Biochemist: The target is the gp53-like domain-containing protein from Megamonas funiformis.

Target sequence: MFHSPHCSHNRQWGNNNGQGSYSRKVYSFPVAYSSAVYMMSANPKGNVGTGATKNAHSANVESLTQFSISVGEHSSMFWFSIGK

Starting minibinder: SKDDELFNRAVGEMFRRLDERLPKAKNPLERLAAIRRVGREVKAKFEAEDPSVRGSPAMNFLRVLIKELAEDAEAEYRAAKARGIEFDPALLLQ

Structure prediction before any mutation:
Amino acid sequence: MFHSPHCSHNRQWGNNNGQGSYSRKVYSFPVAYSSAVYMMSANPKGNVGTGATKNAHSANVESLTQFSISVGEHSSMFWFSIGK
Amino acid sequence: SKDDELFNRAVGEMFRRLDERLPKAKNPLERLAAIRRVGREVKAKFEAEDPSVRGSPAMNFLRVLIKELAEDAEAEYRAAKARGIEFDPALLLQ
């Protein structure tokens, strides 16, 4: 279950409850973007000193309604997006 | 959680300040400067209110977010400089 995501006109952000190691999970934007997603990012909440390979991750736009987060190490993530 | 609440407040404040400053930027260099300045201001604000948030996950994410926004603005600056045409990233914040 997502922690409370936040939304404004052209931006949305939030977090997740954790995601298992070596997995890709698809999430819905709280509100669909109407025409484009310009930026999508996610980063672990955890300690930055845990080593780069353990913190390998990516966030990708899947559509105007969905994004995905891929993680190496099990991680709770903050994420944000900008679009319209 | 307290850190989740800090994250929400800090990101919200950052975008509020970006919404105020970015439309006034006249070129990509001014946009880059505005993004960096907002990052410093928001960090200073929340750390002054509660110094114990230094190094917290929320504040570390703010730094990463500002860095990513600055990198995009810098790339736009380089592209616009090469072509003499400005791309207006303020449209991303409307």
């Amino acid at each position: 279950m997502f922690h409370s995501p936040h939304c404004s006109h052209n931006r949305q952000w939030g977090n997740n409850n954790g995601q298992g190691s070596y997995s890709r999970k698809v999430y819905s934007f709280p509100v669909a973007y109407s025409s484009a997603v310009y930026m999508m990012s996610a980063n672990p909440k955890g300690n930055v000193g845990t080593g780069a390979t353990k913190n390998a991750h990516s966030a990708n736009v899947e559509s105007l309604t969905q994004f995905s987060i891929s993680v190496g190490e099990h991680s709770s993530m903050f994420w944000f997006s900008i679009g319209k | 959680s307290k850190d989740d609440e800090l994250f929400n407040r800090a990101v919200g404040e950052m975008f509020r300040r970006l919404d105020e400053r970015l439309p006034k930027a006249k070129n990509p260099l001014e946009r880059l400067a505005a993004i960096r300045r907002v990052g410093r201001e928001v960090k200073a604000k929340f750390e002054a209110e509660d110094p114990s948030v230094r190094g917290s996950p929320a504040m570390n994410f703010l730094r990463v977010l500002i860095k990513e926004l600055a990198e995009d603005a810098e790339a736009e600056y380089r592209a616009a400089k090469a072509r003499g045409i400005e791309f207006d990233p303020a449209l991303l914040l409307q």

Every structure and every effect on binding discussed here comes from computation rather than measurement.

The first round makes N8D+A58M in the binder. What happens?

Structural biologist: The pair is expected to enhance affinity and becomes the running best. On helix 1, N8 hydrogen-bonds to the target's H6, whereas D8 bonds to its W13. On helix 3, M58 rests against target F78, which alanine only grazed. The binder also shifts, gaining contacts with target S41, G46 and F80, while its F7 leaves target G14 and its F15 leaves W13. Neither substitution can take the credit alone.

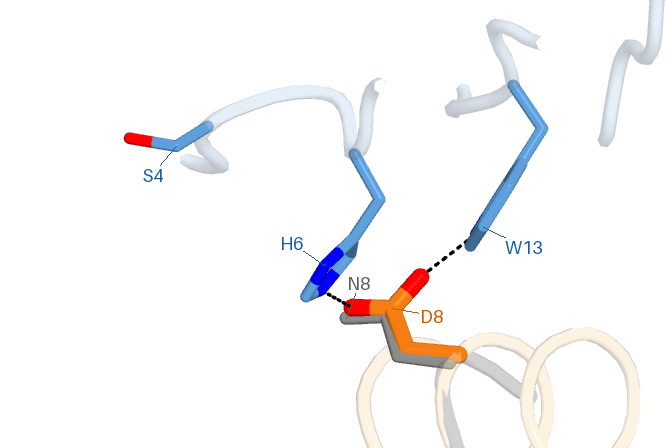
N8D beside target S4, H6 and W13, with the old side chain gray, the new one orange and target residues blue. These views use one predicted model apiece and draw its polar contacts as dashes; a bond that most other predictions lack is treated as absent in the text.

Biochemist: What does L65R do on helix 3?

Structural biologist: It is expected to reduce affinity sharply, so leucine stays. Arginine keeps the contact with target F80 and adds a hydrogen bond to N43, but the binder's F61 loses target S41, A42 and W79. A long, charged side chain probably disturbs the neighboring aromatic packing, and contacts regained on helix 1 don't compensate.

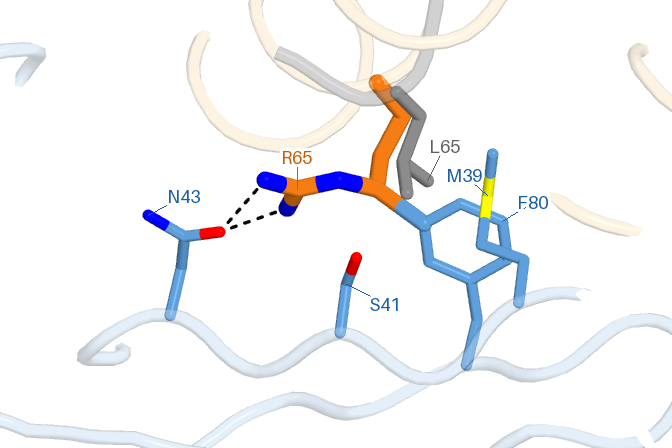
L65R with target M39, S41, N43 and F80.

Biochemist: How about D8V+P57F?

Structural biologist: Expected affinity falls steeply, and both are discarded. The variant has no reliable docking position, so I can't describe its contacts. Valine cannot make D8's hydrogen bond to target W13, and phenylalanine may be too bulky where proline lay against the target's loop at K45 and G46. Either could be responsible.

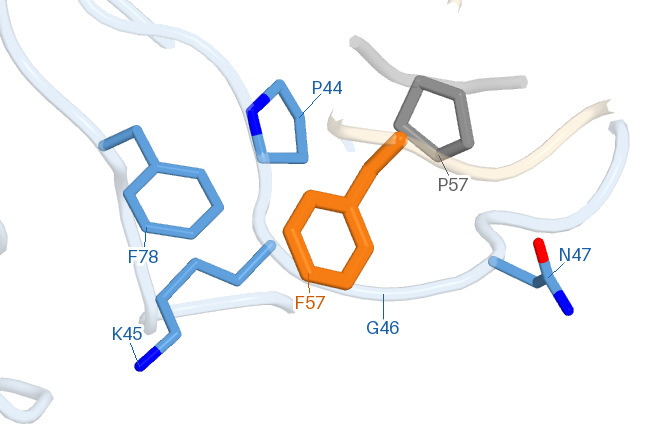
P57F with target P44, K45, G46, N47 and F78.

Biochemist: And D3M+L69K?

Structural biologist: This pair, too, is expected to reduce affinity greatly, and the running best stands. Again, the binder can't be placed with confidence. Its D3 only brushed target F78, while L69 sat against target M39. Putting a charge beside that methionine is a plausible cause, though the round doesn't separate the substitutions.

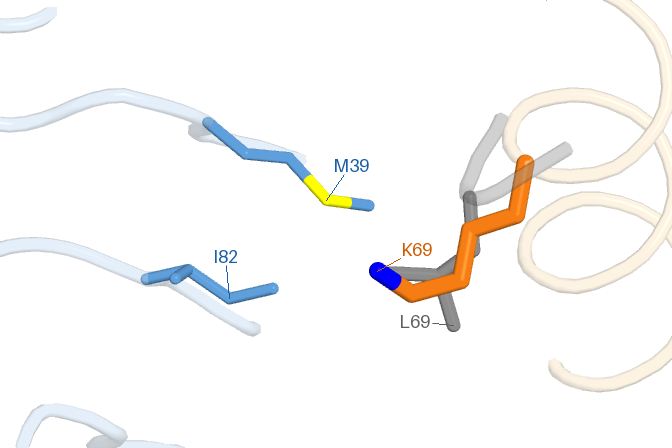
L69K laid onto the earlier design's pose, near target M39 and I82.

Biochemist: What comes of L65I?

Structural biologist: Isoleucine is expected to enhance affinity, and it is carried forward. Like leucine, it lies against target F80, and the binder's F15 recovers its contact with target W13. Branching closer to the backbone may subtly adjust the fit while keeping the patch hydrophobic.

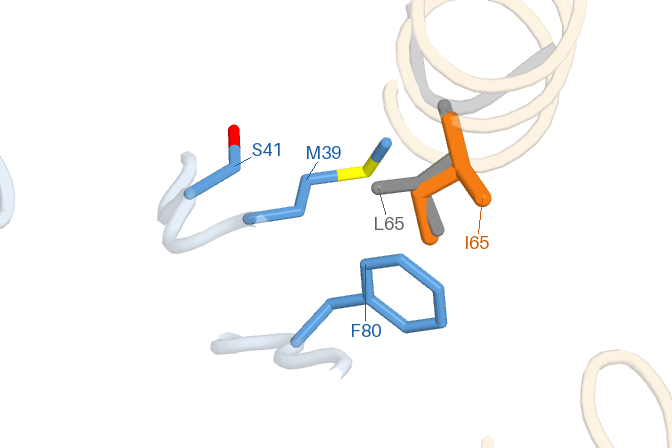
L65I with target M39, S41 and F80.

Biochemist: R9E reverses a charge on helix 1. Does that matter?

Structural biologist: Predicted affinity is essentially unchanged, so R9 remains. Neither side chain holds a steady contact with the target, which probably explains why the sign of the charge makes so little difference.

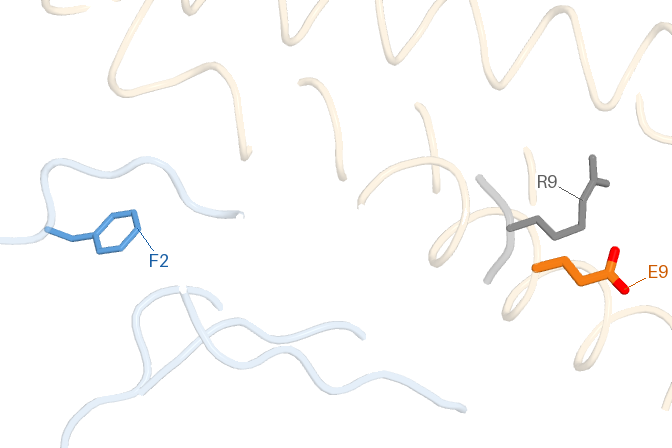
R9E with target F2.

Biochemist: What about D72M, on helix 3?

Structural biologist: That is expected to enhance affinity, and it joins the running best. Aspartate had no lasting contact with the target, but methionine reaches target M39, which the binder's L69 also touches. A flexible, nonpolar side chain seems to extend the hydrophobic interface by another helical turn.

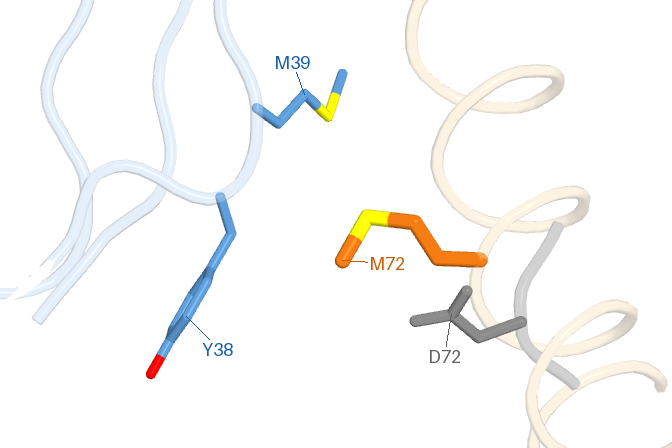
D72M with target Y38 and M39.

Biochemist: How does D4E fare?

Structural biologist: No real change in affinity is expected, and D4 is retained. Both acids form a salt bridge with target K45. The longer glutamate also touches target N15, but that apparently adds little once the charges are paired.

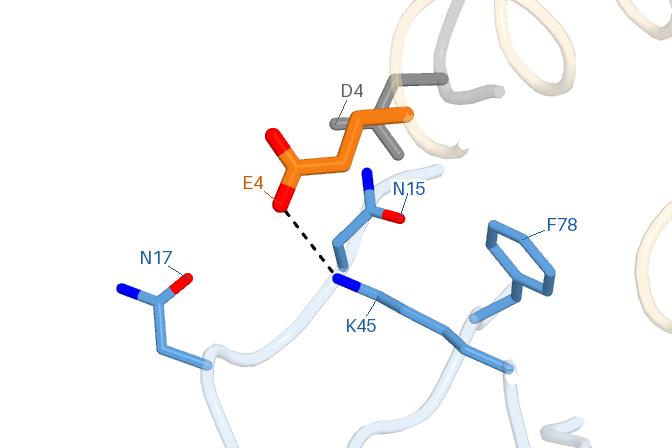
D4E with target N15, N17, K45 and F78.

Biochemist: What is the outcome of M58A+P89E?

Structural biologist: Together they are expected to enhance affinity, and both are kept. The restored alanine still contacts target F78, and the binder's D3 now settles against that ring too, while its P57 loses target G46. Position 89, on helix 4, has no stable target contact before or after. The contacts don't reveal which substitution helps, but methionine at 58 appears dispensable.

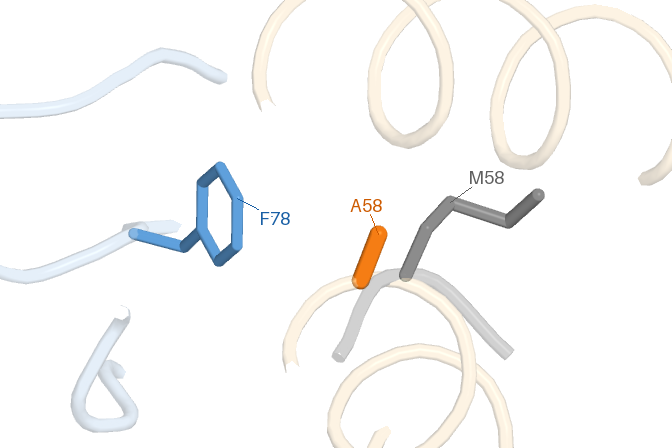
M58A with target F78.

Biochemist: What happens with D8T?

Structural biologist: Threonine is expected to reduce affinity, so aspartate stays. The hydrogen bond to target W13 gives way to bonding and packing with target H6, much as with the original asparagine, and the binder's F15 loses target I82. Because this substitution comes alone, it suggests that position 8 is more useful when it engages W13, whose ring NH can donate a hydrogen bond to a carboxylate.

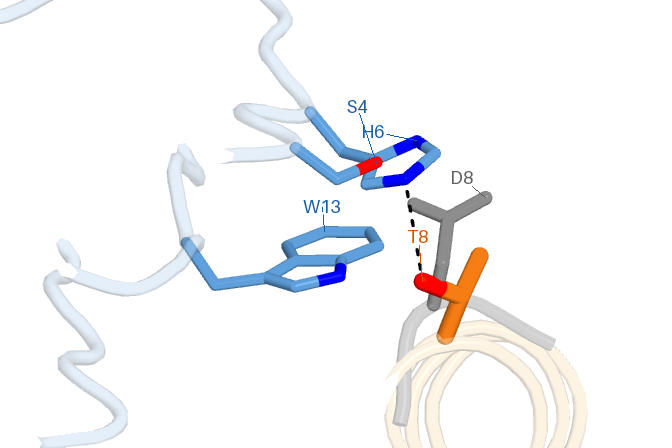
D8T with target S4, H6 and W13.

Biochemist: And D3E, near the start of helix 1?

Structural biologist: Affinity is expected to hold about level, and the running best keeps D3. Either acid leans on target F78, so the extra methylene seems to offer nothing new.

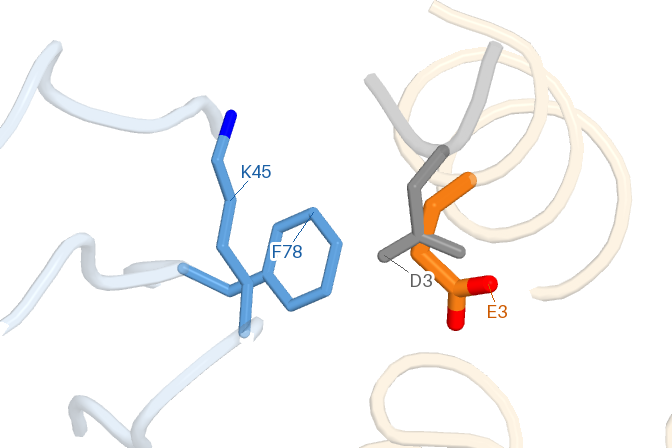
D3E with target K45 and F78.

Biochemist: D4E comes up again, now on the current running best. What does it do here?

Structural biologist: Once more it leaves predicted affinity about the same and isn't adopted. Glutamate preserves the salt bridge to target K45 and reaches N15, while the binder's P57 regains target G46. In both backgrounds, the length of the acid appears unimportant.

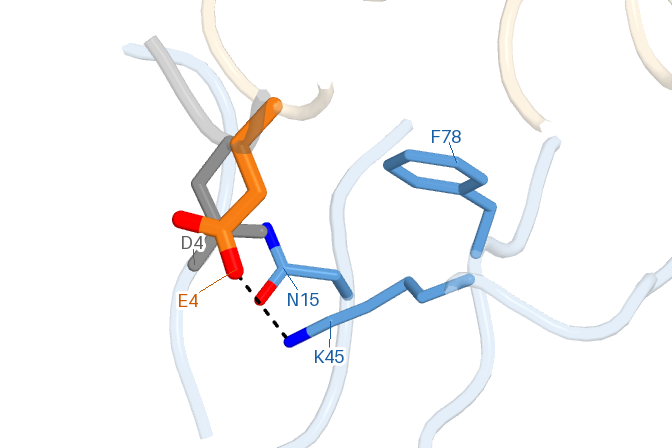
D4E with target N15, K45 and F78.

Biochemist: What about V11E+L69F?

Structural biologist: A large reduction in affinity is expected, and neither is kept. No dependable bound arrangement emerges. The binder's V11 was nestled against target W13 and F80, where burying a carboxylate would probably be costly. Phenylalanine might also crowd target M39, where L69 sat, so the blame can't be assigned to just one.

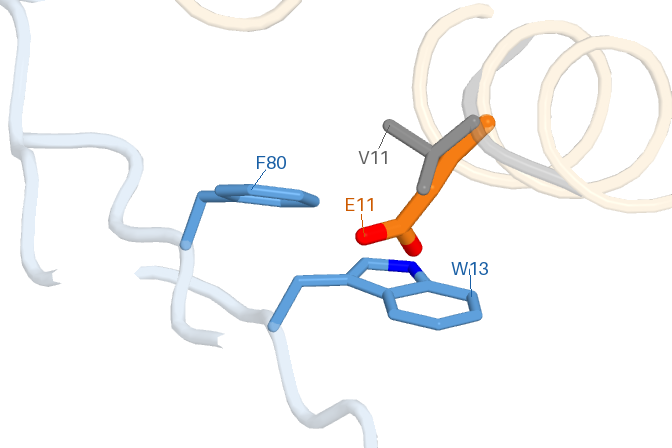
V11E laid onto the earlier design's pose, near target W13 and F80.

Biochemist: I65L restores the starting residue. How does it compare?

Structural biologist: Expected affinity hardly moves, so I65 stays. Both isomers contact target F80. Isoleucine's earlier advantage doesn't show in this background, and the contacts don't explain why. I would infer that being aliphatic matters more here than the exact branching.

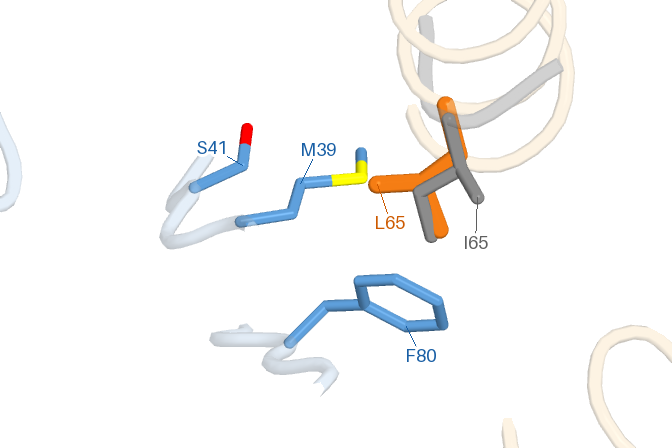
I65L with target M39, S41 and F80.

Biochemist: What does F15T+F61L do?

Structural biologist: It is expected to reduce affinity substantially, and both phenylalanines are retained. The binder's F15 spans target R11, W13, F80 and I82, whereas threonine reaches only R11. At binder position 61, leucine keeps target A42, N43, F78 and W79 but loses S41 and F80. The smaller side chains probably leave the target's strands poorly covered, although their separate costs are unknown.

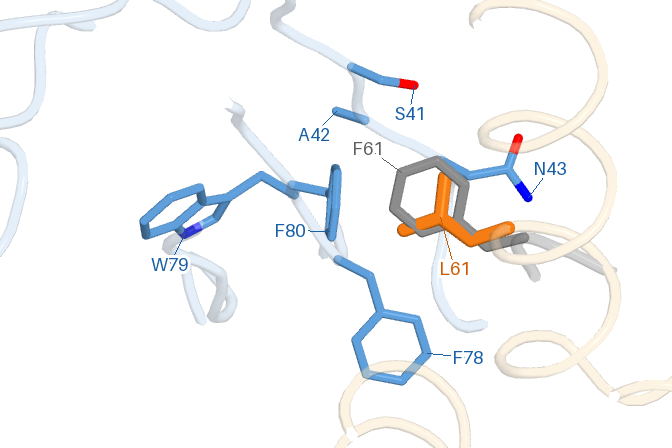
F61L with target S41, A42, N43, F78, W79 and F80.

Biochemist: How does D3R+A58V turn out?

Structural biologist: The expected effect on affinity is negligible, so the running best is unchanged. Both positions still touch target F78, and arginine adds a hydrogen bond to the backbone of target K45. The binder's P57 and I65 also pick up target G46 and M39, respectively. Those additions bring no evident benefit, for reasons the contacts leave unclear.

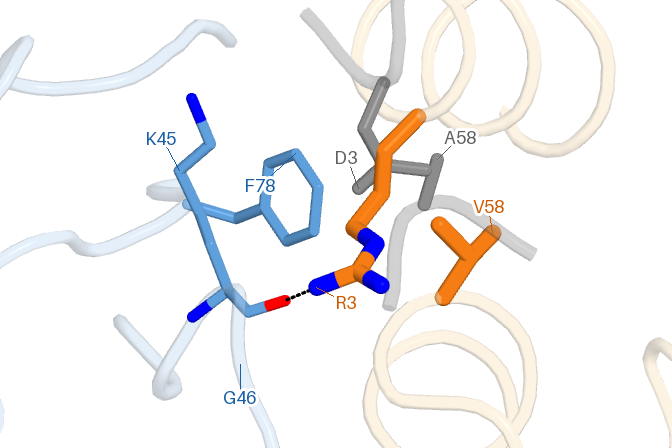
D3R+A58V with target K45, G46 and F78.

Biochemist: And E76S, on helix 3?

Structural biologist: It is expected to be neutral for affinity and isn't carried forward. Glutamate has no persistent target contact, and serine only skims target F2, so this position probably lies at the fringe of the interface.

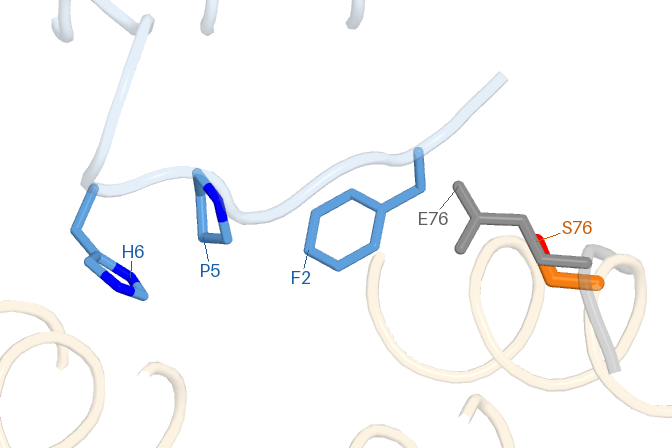
E76S with target F2, P5 and H6.

Biochemist: Which design is best overall?

Structural biologist: The one reached in the ninth round, carrying N8D+L65I+D72M+P89E, with position 58 back at alanine. Its predicted affinity is far higher than the starting design's, and its interface is modelled with confidence.

Final sequence: SKDDELFDRAVGEMFRRLDERLPKAKNPLERLAAIRRVGREVKAKFEAEDPSVRGSPAMNFLRVIIKELAEMAEAEYRAAKARGIEFDEALLLQ

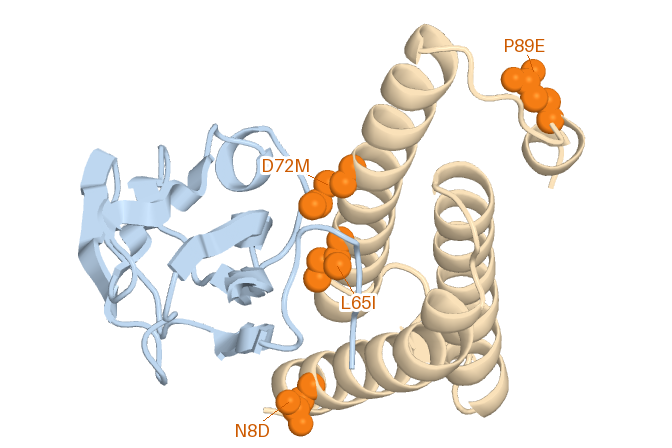
The whole final complex, with the target pale blue, the binder pale orange and side chains that differ from the start as orange spheres.

Biochemist: So what does this target want from a binder?

Structural biologist: The predictions favor a hydrophobic face, formed by helices 1 and 3, covering the target's strands around W13, F78 and F80. The binder's F15 and F61 provide broad aromatic coverage, supported by F7, V11, M14 and isoleucine or leucine at 65. Nonpolar L69 and M72 extend that face over target M39. Proline at binder position 57 meets the target's K45 loop, and alanine is enough at 58.

Around that core, the favored design has aspartate at 8 bonding to target W13 and an acid at 4 pairing with target K45. The binder's D19 pairs with target R11 and its E68 bonds to target S41, though no round tests those residues. Binder positions 3, 9 and 76 appear more forgiving.

The predictions argue against arginine at 65 and threonine at 8. Less certainly, because the substitutions come in pairs, they disfavor shrinking the aromatics at 15 and 61, placing charge at 11 or 69, and putting valine at 8 or phenylalanine at 57 or 69. Overall, they favor preserving the nonpolar core and extending its edge over adding a hydrogen bond that disturbs it.